# Fitting a two-helix minibinder to a mixed surface on a bacterial kinase

The target is a nucleoside monophosphate kinase from Flavobacteriaceae, an enzyme of the family that moves phosphate groups between nucleotides. The sequence used here may be only one domain of it.

Target sequence: MIIIYRYQIQRGILPIFRELIEKNELNEFNVIDTETIRSRLANPTTEVDEKVKYHIDNGLLISDAYLIDALIQNWDSKKHNILVDFPRNIEQLNVLKFHLDNLNDNIEKIIYYKVNDFDKIYDIAQNNYGKVYDADMKKQTIESMQKQMDRAEKMIEKLNDIPVIELDFLDENTKELK

The binder is a 65-residue minibinder that meets the target with two helices.

Starting binder sequence: MSRLERVKKNYDSLASFYKSKIKYYQKLARETGKEKEYKKKIEHYKFNLEELNRIMKKYARKLEN

Folding the sequences together gives this model.
């Protein structure tokens, strides 16, 4: 399994990583991301799903064991699995390792798409959608990028035994994957 | 070490962590009197333990087949 830490902005600004894989027809990869969790909670089918929805609605912590199990349900033995923006903390990492041991998989490397120029991200968003004039949207975008990058860097520091490939987010996402 | 032994070792480690967190926050709630504040943390780790046990039962069935 490859872990990718990449800034995930709203679909209306830049394509999410899953869309880049699909656009480039990289069918050997299986992408596991937050859409897996969103889809499961949009249509709760179990008592556990309803309990998690209750926690979210009341501002309570989401179970790491549930969260990682929900992500891993989409793990595919026939493909190269990519996990996007998880684990986010040590407790999630420990649950992930428990699952991977059961699946005869391991974390082989981390790919970190670092944002080095927040103003350039804003310029790309304006160019791509032609209507990013809201100062609140710019502020939210920068704060979201900084928060996600800080979280990723904390995890990379704790995962010091795993090879890390650092890439420039803008170079890789403005030059299509082809 | 067998695959089943490795899985059980990892489960025991993770379950022990959740149990110790429950005990820690229960103690802290009693000592500080802030039971409502720590109730959320206690419920969080109880839920984690419940989910871990459900996941372990799922994998134990697969290992038997």
């Amino acid at each position: 399994m490859i872990i990718i830490y990449r800034y995930q902005i709203q679909r209306g600004i830049l394509p999410i990583f899953r869309e880049l894989i699909e656009k480039n027809e990289l069918n050997e990869f299986n992408v596991i991301d937050t859409e897996t969790i969103r889809s499961r909670l949009a249509n709760p089918t179990t008592e556990v799903d309803e309990k998690v929805k209750y926690h979210i609605d009341n501002g309570l912590l989401i179970s790491d064991a549930y969260l990682i199990d929900a992500l891993i349900q989409n793990w595919d033995s026939k493909k190269h699995n990519i996990l996007v923006d998880f684990p986010r903390n040590i407790e999630q990492l420990n649950v992930l390792k428990f699952h991977l041991d059961n699946l005869n998989d391991n974390i082989e490397k981390i790919i970190y798409y670092k944002v080095n120029d927040f103003d350039k991200i804003y310029d790309i968003a304006q160019n791509n959608y032609g209507k990013v004039y809201d100062a609140d949207m710019k502020k939210q975008t920068i704060e979201s990028m900084q928060k996600q990058m800080d979280r990723a860097e904390k995890m990379i520091e704790k995962l010091n035994d795993i090879p890390v490939i650092e890439l420039d987010f803008l170079d890789e996402n403005t030059k299509e994957l082809k | 070490m067998s695959r089943l032994e490795r899985v059980k070792k990892n489960y025991d480690s993770l379950a022990s962590f959740y149990k110790s967190k429950i005990k820690y926050y229960q103690k802290l709630a009693r000592e500080t009197g802030k039971e409502k504040e720590y109730k959320k943390k206690i419920e969080h780790y109880k839920f984690n333990l419940e989910e871990l046990n459900r996941i372990m039962k799922k994998y134990a069935r697969k290992l038997e087949n």

The site is a chemical patchwork. Its greasy parts include Phe98 and Val95 on one target helix, Val48 and Val52 on another, and the loop residues Leu60, Leu61 and Ile62. Charged groups are scattered among them: Lys51 and Lys97 are positive, while Asp69, Glu91 and Asp101 are negative. Ser63, His99 and Asn102 add polar groups that can hydrogen-bond. A binder therefore has to cover the greasy areas without stranding the charged and polar ones, and a side chain that suits one spot may be wrong a few ångströms away.

The starting design divides the work between its helices. On helix 1, the binder's Arg3 and Asn10 reach the target's Asn102 and Asp101, and Leu14 sits against Asn94 and Val95. On helix 2, Phe47 fills a pocket lined by Val48, Lys51, Val52, His55 and Ser63, Asn48 hydrogen-bonds around Ser63, and Ile55 leans on Phe98. Both the structures and the binding effects described here were computed with a model, not measured in a laboratory. Each variant below is compared with the working design, meaning the best one so far.

1. The first variant, E51D/Y59Q, changes two helix 2 residues and is disfavored by the calculation. In the working design, Glu51 lies against the target's Val48, Ala65 and Tyr66, while Tyr59 covers Phe98, His99 and Asn102 and hydrogen-bonds to His99. The shorter Asp51 turns to a hydrogen bond with Ser63, and Gln59 keeps Phe98 but swaps its His99 bond for one to Asn102. A likely reason is that the smaller side chains cover less of the surface, though the pair cannot be separated. The working design stays as it was.

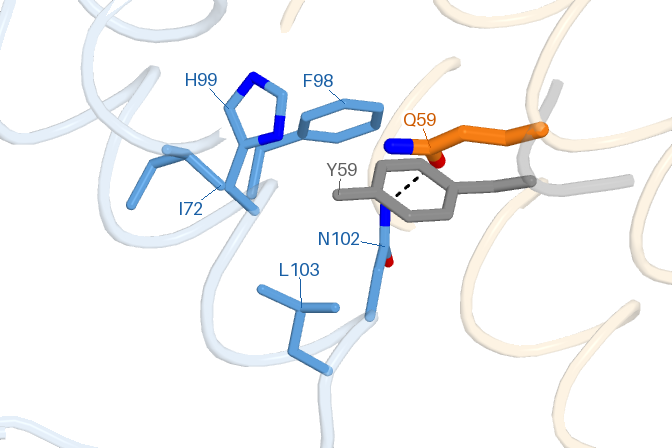
Close-up of Y59Q, with the old side chain in gray, the new one in orange and target residues including Phe98, His99 and Asn102 in blue. In every panel, a dashed line is a polar contact in that particular model; only those that persist from model to model count as bonds in the text.

2. Next comes H44F, a single change on helix 2 beside the target's loop. It is predicted to strengthen binding, and it becomes part of the working design. The original His44 touches only Leu61. Phe44 also reaches Ile62 and Ser63, so it covers more of the loop. The probable explanation is simple: a fully nonpolar ring suits a neighborhood of leucine and isoleucine better than the more polar imidazole does.

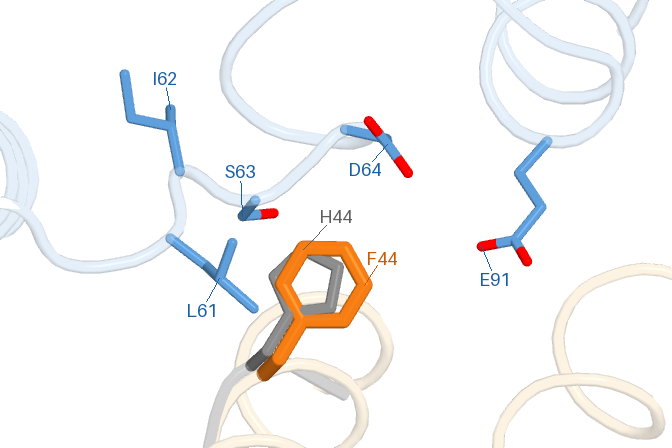
Close-up of H44F beside the target's Leu61, Ile62, Ser63, Asp64 and Glu91.

3. E50D shortens an acidic side chain on helix 2 by one carbon, and the calculation sees no real difference. In the working design Glu50 makes only light contact with the target's Lys51, and Asp50 has no steady contact at all. The negative charge remains, but little was resting on this position to begin with, which may be why shortening it costs nothing noticeable. The change is not carried forward.

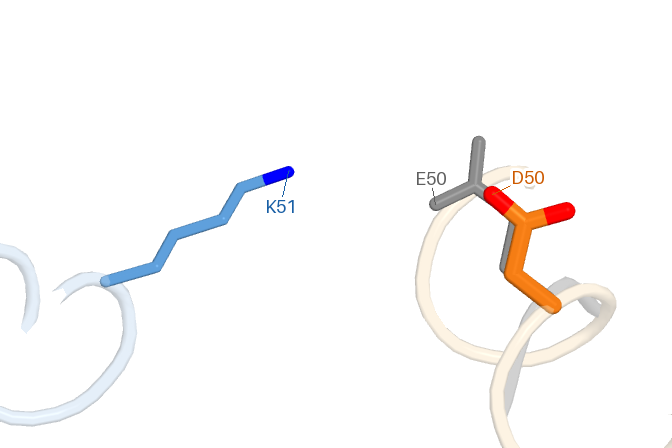
Close-up of E50D near the target's Lys51.

4. K40R exchanges one positively charged side chain for another near the start of helix 2. Predicted binding is essentially unchanged. Lys40 grazes the target's Leu60, and Arg40 grazes the neighboring Leu61 instead. Neither finds an acidic partner, so the larger charged group of arginine probably has nothing to gain here. The working design keeps Lys40.

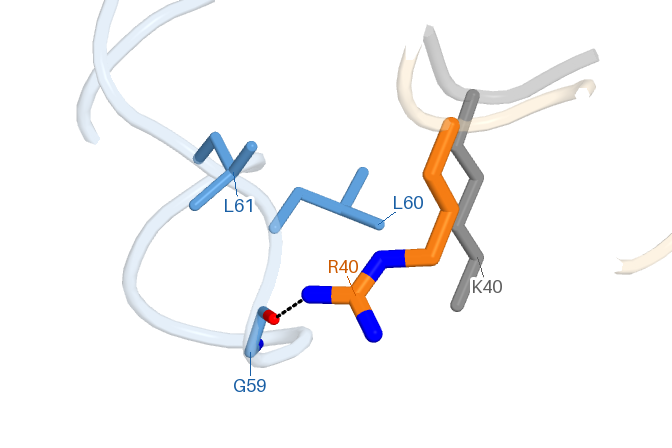
Close-up of K40R near the target's Gly59, Leu60 and Leu61.

5. L14I/K58R pairs a change on helix 1 with one on helix 2, and the calculation favors it. Both changes enter the working design. Leu14 touches the target's Asn94, Val95 and Phe98; Ile14 keeps Asn94 and Phe98 but gives up Val95. At position 58, lysine and arginine both form a salt bridge with Asp69. The chemistry is conserved at both sites, and the contacts do not explain the gain. Nor can it be assigned to either change alone.

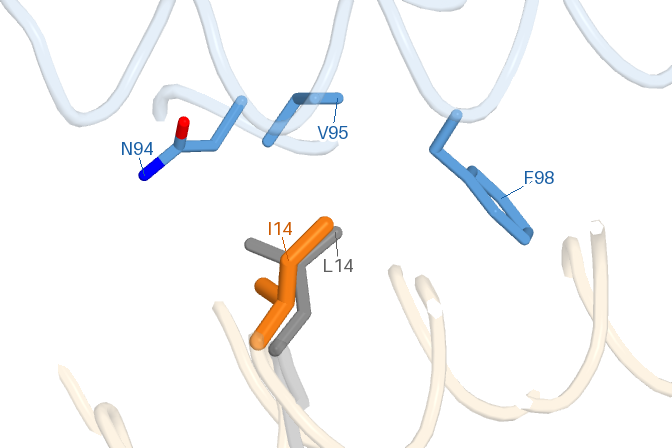
Close-up of L14I beside the target's Asn94, Val95 and Phe98.

6. Y18F/L52Q removes a hydroxyl from helix 1 and puts an amide on helix 2 in place of a greasy side chain. The predicted loss is large, and the variant is dropped. Leu52 sits against the target's Phe98, whereas Gln52 only brushes Ala65, Val95 and His99. Tyr18 has light contacts with Asp64, Ala65 and Val95, of which Phe18 keeps only Val95. The binder's Asn48 also loses its side-chain bond to Ser63, while Arg6 gains a salt bridge with Asp101. Setting a polar amide beside an aromatic ring is a plausible cause, but the two changes were made together.

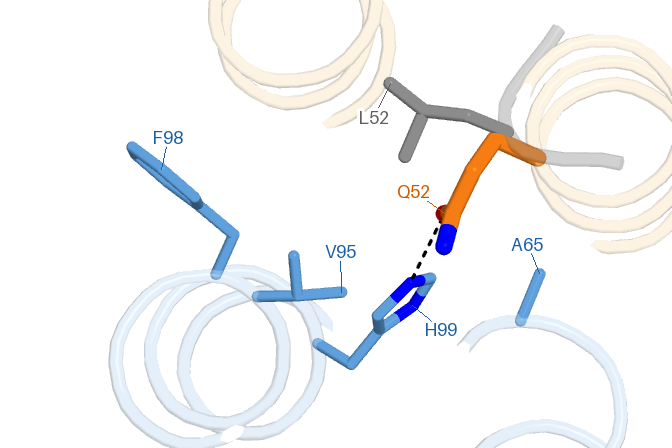
Close-up of L52Q beside the target's Ala65, Val95, Phe98 and His99.

7. I55E places a negative charge in the middle of helix 2's contact surface. It is strongly disfavored by the calculation. Ile55 rests on the target's Asp69, Phe98 and His99, and the model cannot settle on a reliable position for Glu55, so its new contacts are unknown. The likely trouble is charge: glutamate is poorly suited to the face of Phe98 and would be repelled by the nearby Asp69. Ile55 stays.

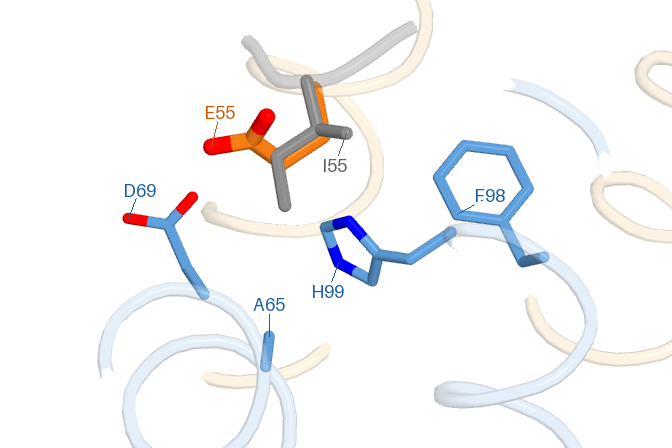
Close-up of I55E near the target's Ala65, Asp69, Phe98 and His99.

8. F44Y returns to the loop-facing position on helix 2 and adds a hydroxyl to the phenylalanine there. It comes out level with the working design. Tyr44 still touches the target's Leu61, trades Ile62 for Ser63, and gains a hydrogen bond to Asp64. Elsewhere, Ile14 picks up Val95 while the binder's Tyr45 loses some of its contact with Glu91. The aromatic ring is kept, which may be what matters most, with the new bond offset by small losses. Phe44 remains.

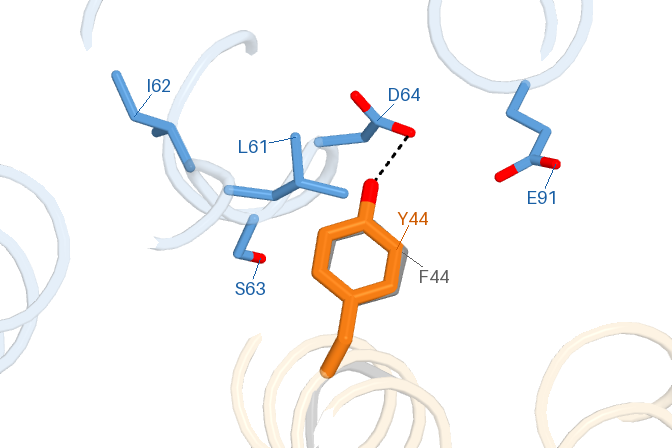
Close-up of F44Y beside the target's Leu61, Ile62, Ser63, Asp64 and Glu91.

9. F47Y makes the same kind of change three residues along, in the pocket filled by helix 2. This time the variant is predicted to weaken binding. Phe47 touches Val48, Lys51, Val52, His55 and Ser63 of the target. Tyr47 keeps Lys51, His55 and Ser63 but loses both valines. The added hydroxyl gains no hydrogen bond, and a polar group probably fits badly where the old ring met two greasy side chains. The working design keeps Phe47.

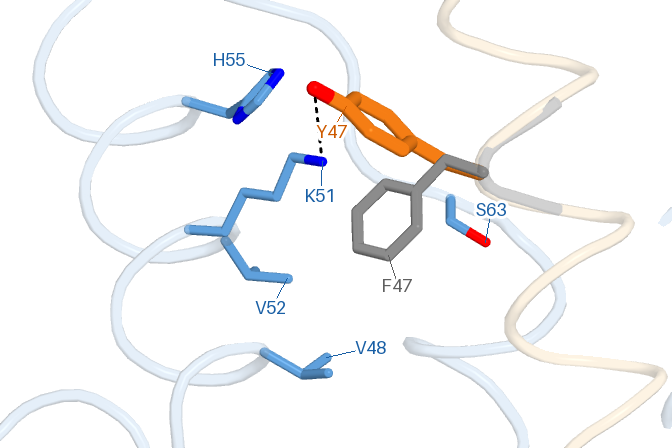
Close-up of F47Y in the target pocket formed by Val48, Lys51, Val52, His55 and Ser63.

10. R3L/F47Y repeats that tyrosine and adds a change near the start of helix 1. The calculation disfavors it heavily, more so than F47Y alone. Arg3 hydrogen-bonds through its side chain to the backbone of the target's Asn102 and touches Asn104; Leu3 only grazes Asp101. Tyr47 again loses the two valines. Because F47Y has been tested on its own against the same working design, the extra loss points to R3L, probably because leucine cannot make arginine's hydrogen bond. Neither change is kept.

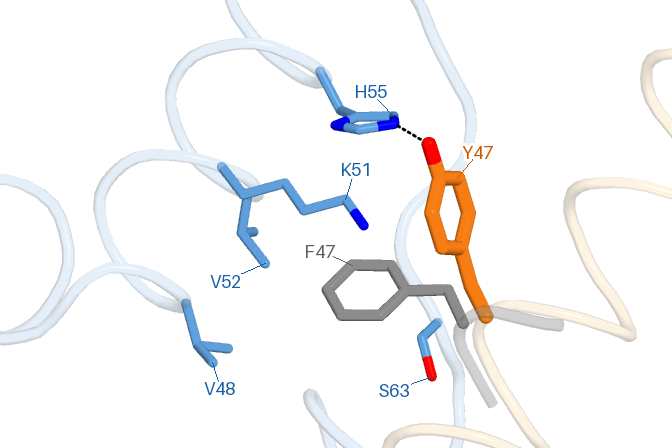
Close-up of F47Y, here combined with R3L, beside the target's Val48, Lys51, Val52, His55 and Ser63.

11. I14S/I55T trims a greasy residue on each helix and replaces it with a small hydroxyl-bearing one. A large loss is predicted. Ser14 makes only slight contact with the target's Asn94 and Val95, where Ile14 had covered Asn94 and Phe98. Thr55 keeps Phe98 and His99 but drops Asp69. The binder's Tyr45 also loses its hydrogen bond and its other contact with Glu91. Less greasy surface against Phe98 is a reasonable explanation, though the shares of the two changes are unknown. The working design is unchanged.

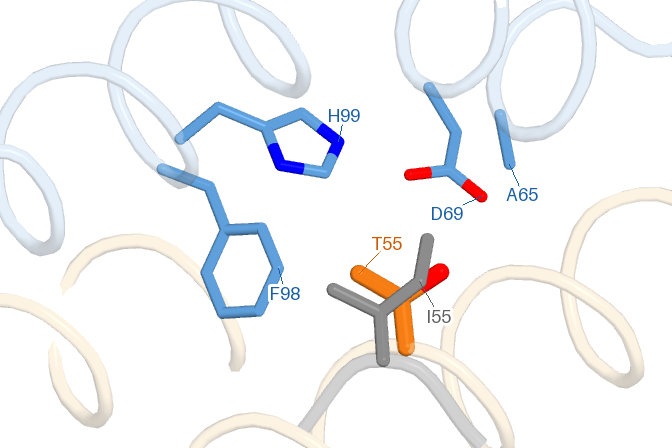
Close-up of I55T near the target's Ala65, Asp69, Phe98 and His99.

12. N10R/R58I adds a positive charge on helix 1 and removes one from helix 2. The pair is favored by the calculation, and both changes join the working design. Asn10 hydrogen-bonds to the target's Asp101 and touches Phe98. Arg10 forms a salt bridge with Asp101 and spreads over Lys97 and Phe98, despite sitting close to the like charge of Lys97. Ile58 has no steady contact, but the binder's Arg54 takes over the salt bridge with Asp69. Stronger charge pairing at Asp101 may account for the gain, although the two changes are not separated.

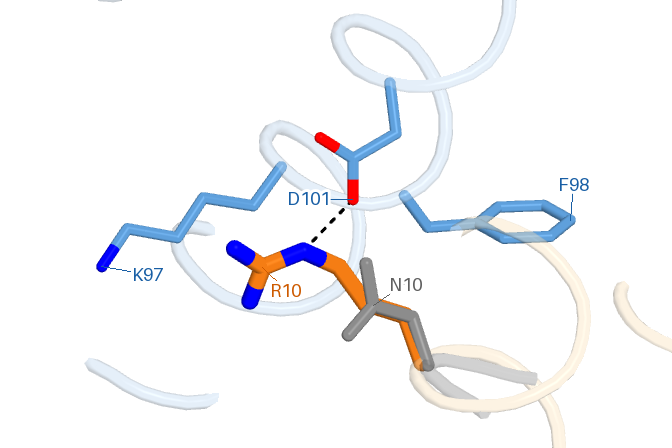
Close-up of N10R beside the target's Lys97, Phe98 and Asp101.

13. I55W puts a much larger, aromatic side chain at the center of helix 2's contact surface. It is predicted to weaken binding greatly. Trp55 touches the same three target residues as Ile55: Asp69, Phe98 and His99. The differences lie nearby, where the binder's Ile14 loses Phe98 and Asn48 loses its side-chain bond to Ser63. The bulk of tryptophan probably disturbs its surroundings, so the working design retains isoleucine.

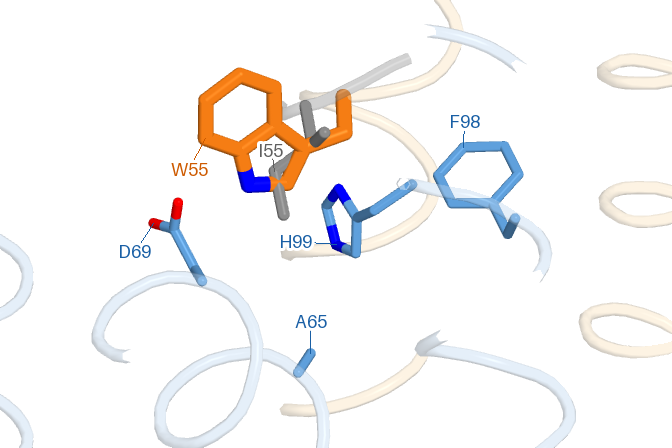
Close-up of I55W near the target's Ala65, Asp69, Phe98 and His99.

14. I55Y/L63Y introduces two tyrosines on helix 2, one at that central position and one near the binder's end. The calculation is strongly against it. Tyr55 hydrogen-bonds to the target's Asp69 and still touches His99, but it loses Phe98. Tyr63 gains a hydrogen bond to Asn102, where Leu63 had only light contact. Two new hydrogen bonds evidently do not rescue the prediction. Losing greasy contact with Phe98 is a likely factor, but L63Y may contribute too. Neither tyrosine is kept.

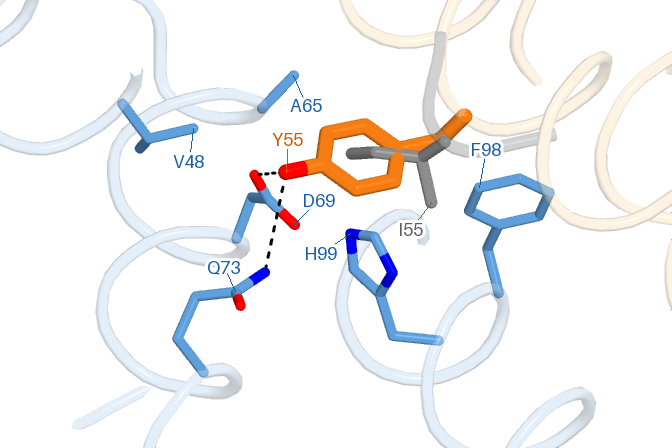
Close-up of I55Y near target residues including Asp69, Phe98 and His99.

15. R3Q replaces the arginine near the start of helix 1 with a shorter, uncharged side chain, and predicted binding barely moves. Arg3 hydrogen-bonds to the backbone of the target's Asn102 and lies against Asn102 and Asn104. Gln3 gives up that broader contact but bonds to the backbone of both Asp101 and Asn102. Hydrogen bonding seems to matter more here than positive charge. Arg3 stays in the working design.

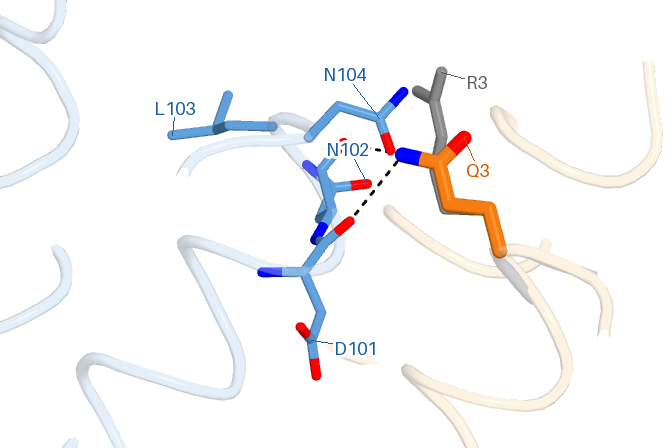
Close-up of R3Q near the target's Asp101, Asn102, Leu103 and Asn104.

16. N48Q lengthens an amide side chain on helix 2 by one carbon. The variant is disfavored. Asn48 bonds to the side chain of the target's Ser63 and to the backbone of Asp64 and Ala65. Gln48 keeps all of these and adds a bond to the side chain of Asp64. Around it, however, the binder's Phe44 loses Ser63 and Glu51 loses Ala65. The extra length may crowd this closely fitted spot, at a cost the added bond does not repay. Asn48 remains.

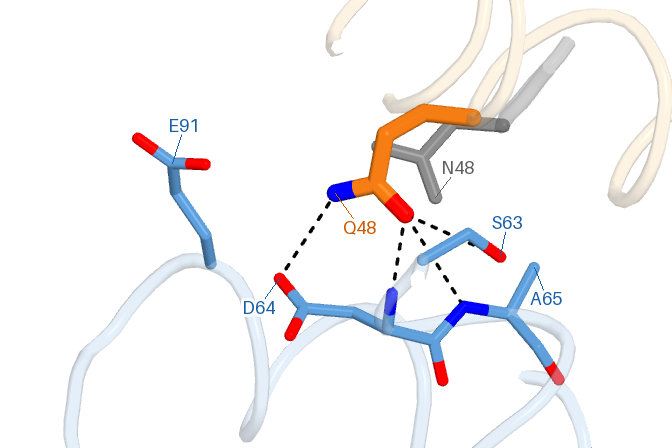
Close-up of N48Q beside the target's Ser63, Asp64, Ala65 and Glu91.

17. Y18V replaces a large aromatic residue on helix 1 with a small greasy one, and a severe loss is predicted. This is surprising from the direct contacts, since Tyr18 only skims the target's Asp64, Ala65 and Val95. Val18 has no steady contact, and the binder's Tyr45 loses both its hydrogen bond and its other contact with Glu91. Tyr18 may help hold its surroundings in place through its size, but the contacts do not fully explain so large an effect. The tyrosine is kept.

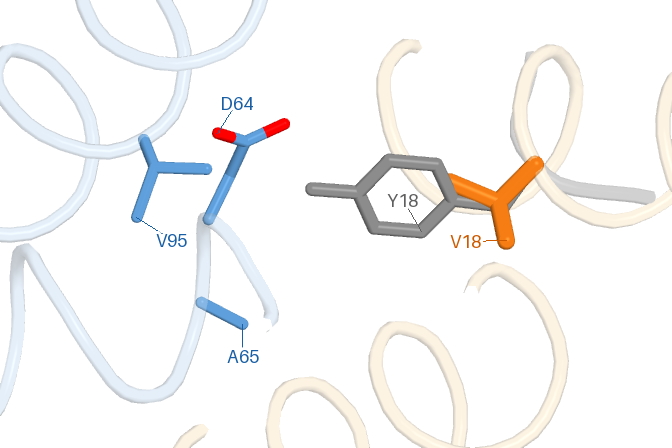
Close-up of Y18V near the target's Asp64, Ala65 and Val95.

18. R10V/E50W removes the arginine on helix 1 and puts a large aromatic ring on helix 2. The calculation disfavors it by a wide margin. Val10 still touches the target's Phe98 but loses Lys97 and the salt bridge with Asp101. Trp50 gains contact with Val48 and Lys51, where Glu50 had nothing steady, while the binder's Glu51 ends up close to the like charge of Asp69. The lost salt bridge is a plausible cause, but the effect of Trp50 cannot be separated from it. The working design stands.

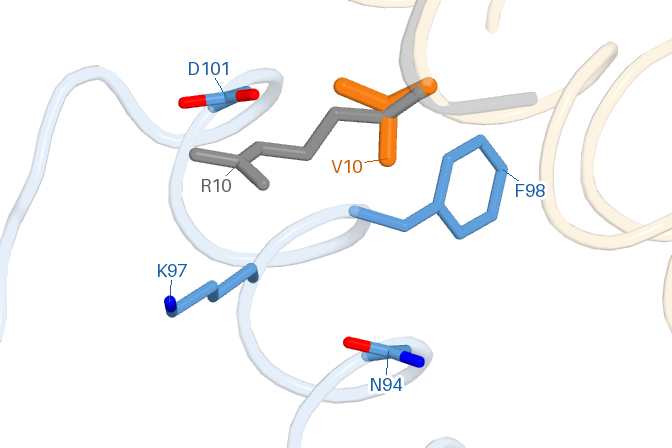
Close-up of R10V near the target's Asn94, Lys97, Phe98 and Asp101.

The overall best is therefore the working design that emerged from N10R/R58I. It differs from the start by N10R, L14I, H44F and K58I, and it is predicted to bind far better than the starting design.

Final binder sequence: MSRLERVKKRYDSIASFYKSKIKYYQKLARETGKEKEYKKKIEFYKFNLEELNRIMKIYARKLEN

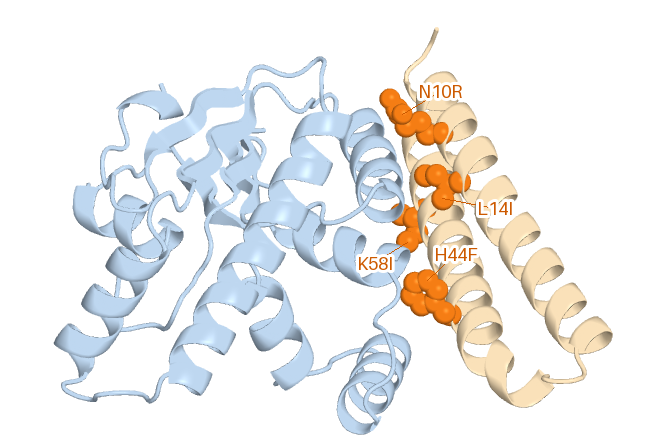
The whole final complex, with the target in pale blue, the binder in pale orange and the side chains that differ from the start shown as orange spheres.

What does this target want from a binder? The predictions favor a greasy center around the target's Phe98. Isoleucine at binder position 55 is the clearest case: glutamate and tryptophan each cost a great deal on their own, and threonine and tyrosine did badly in pairs. Charge, excess bulk and added polarity all look unwelcome there. Leucine at 52 and isoleucine at 14 fit the same picture, though their polar replacements were tested only alongside other changes.

Position 47 favors phenylalanine, whose plain ring meets Val48 and Val52; a hydroxyl is a liability. Position 44 also favors an aromatic ring against the loop, but there phenylalanine and tyrosine are predicted to do equally well.

The polar positions call for matched partners. Asparagine at 48 suits Ser63 and the nearby backbone better than the longer glutamine. Position 3 needs a side chain that can hydrogen-bond near Asn102: arginine and glutamine serve alike, while leucine appears costly. Arginine at 10 looks well placed to pair with Asp101, with the caution that it was both introduced and removed in company.

Tyrosine at 18 is worth keeping even though its contacts are slight, since valine there is predicted to be very harmful. Glu51 and Tyr59 also seem best left alone, although they were changed only together. Lys40 tolerates arginine, and Glu50 tolerates aspartate. Position 58 has no evident need for a charge once Arg54 pairs with Asp69. The broad advice from these predictions is to keep greasy side chains on Phe98 and the valines, set charges opposite their partners, and not to expect a new hydrogen bond to make up for a poorer fit.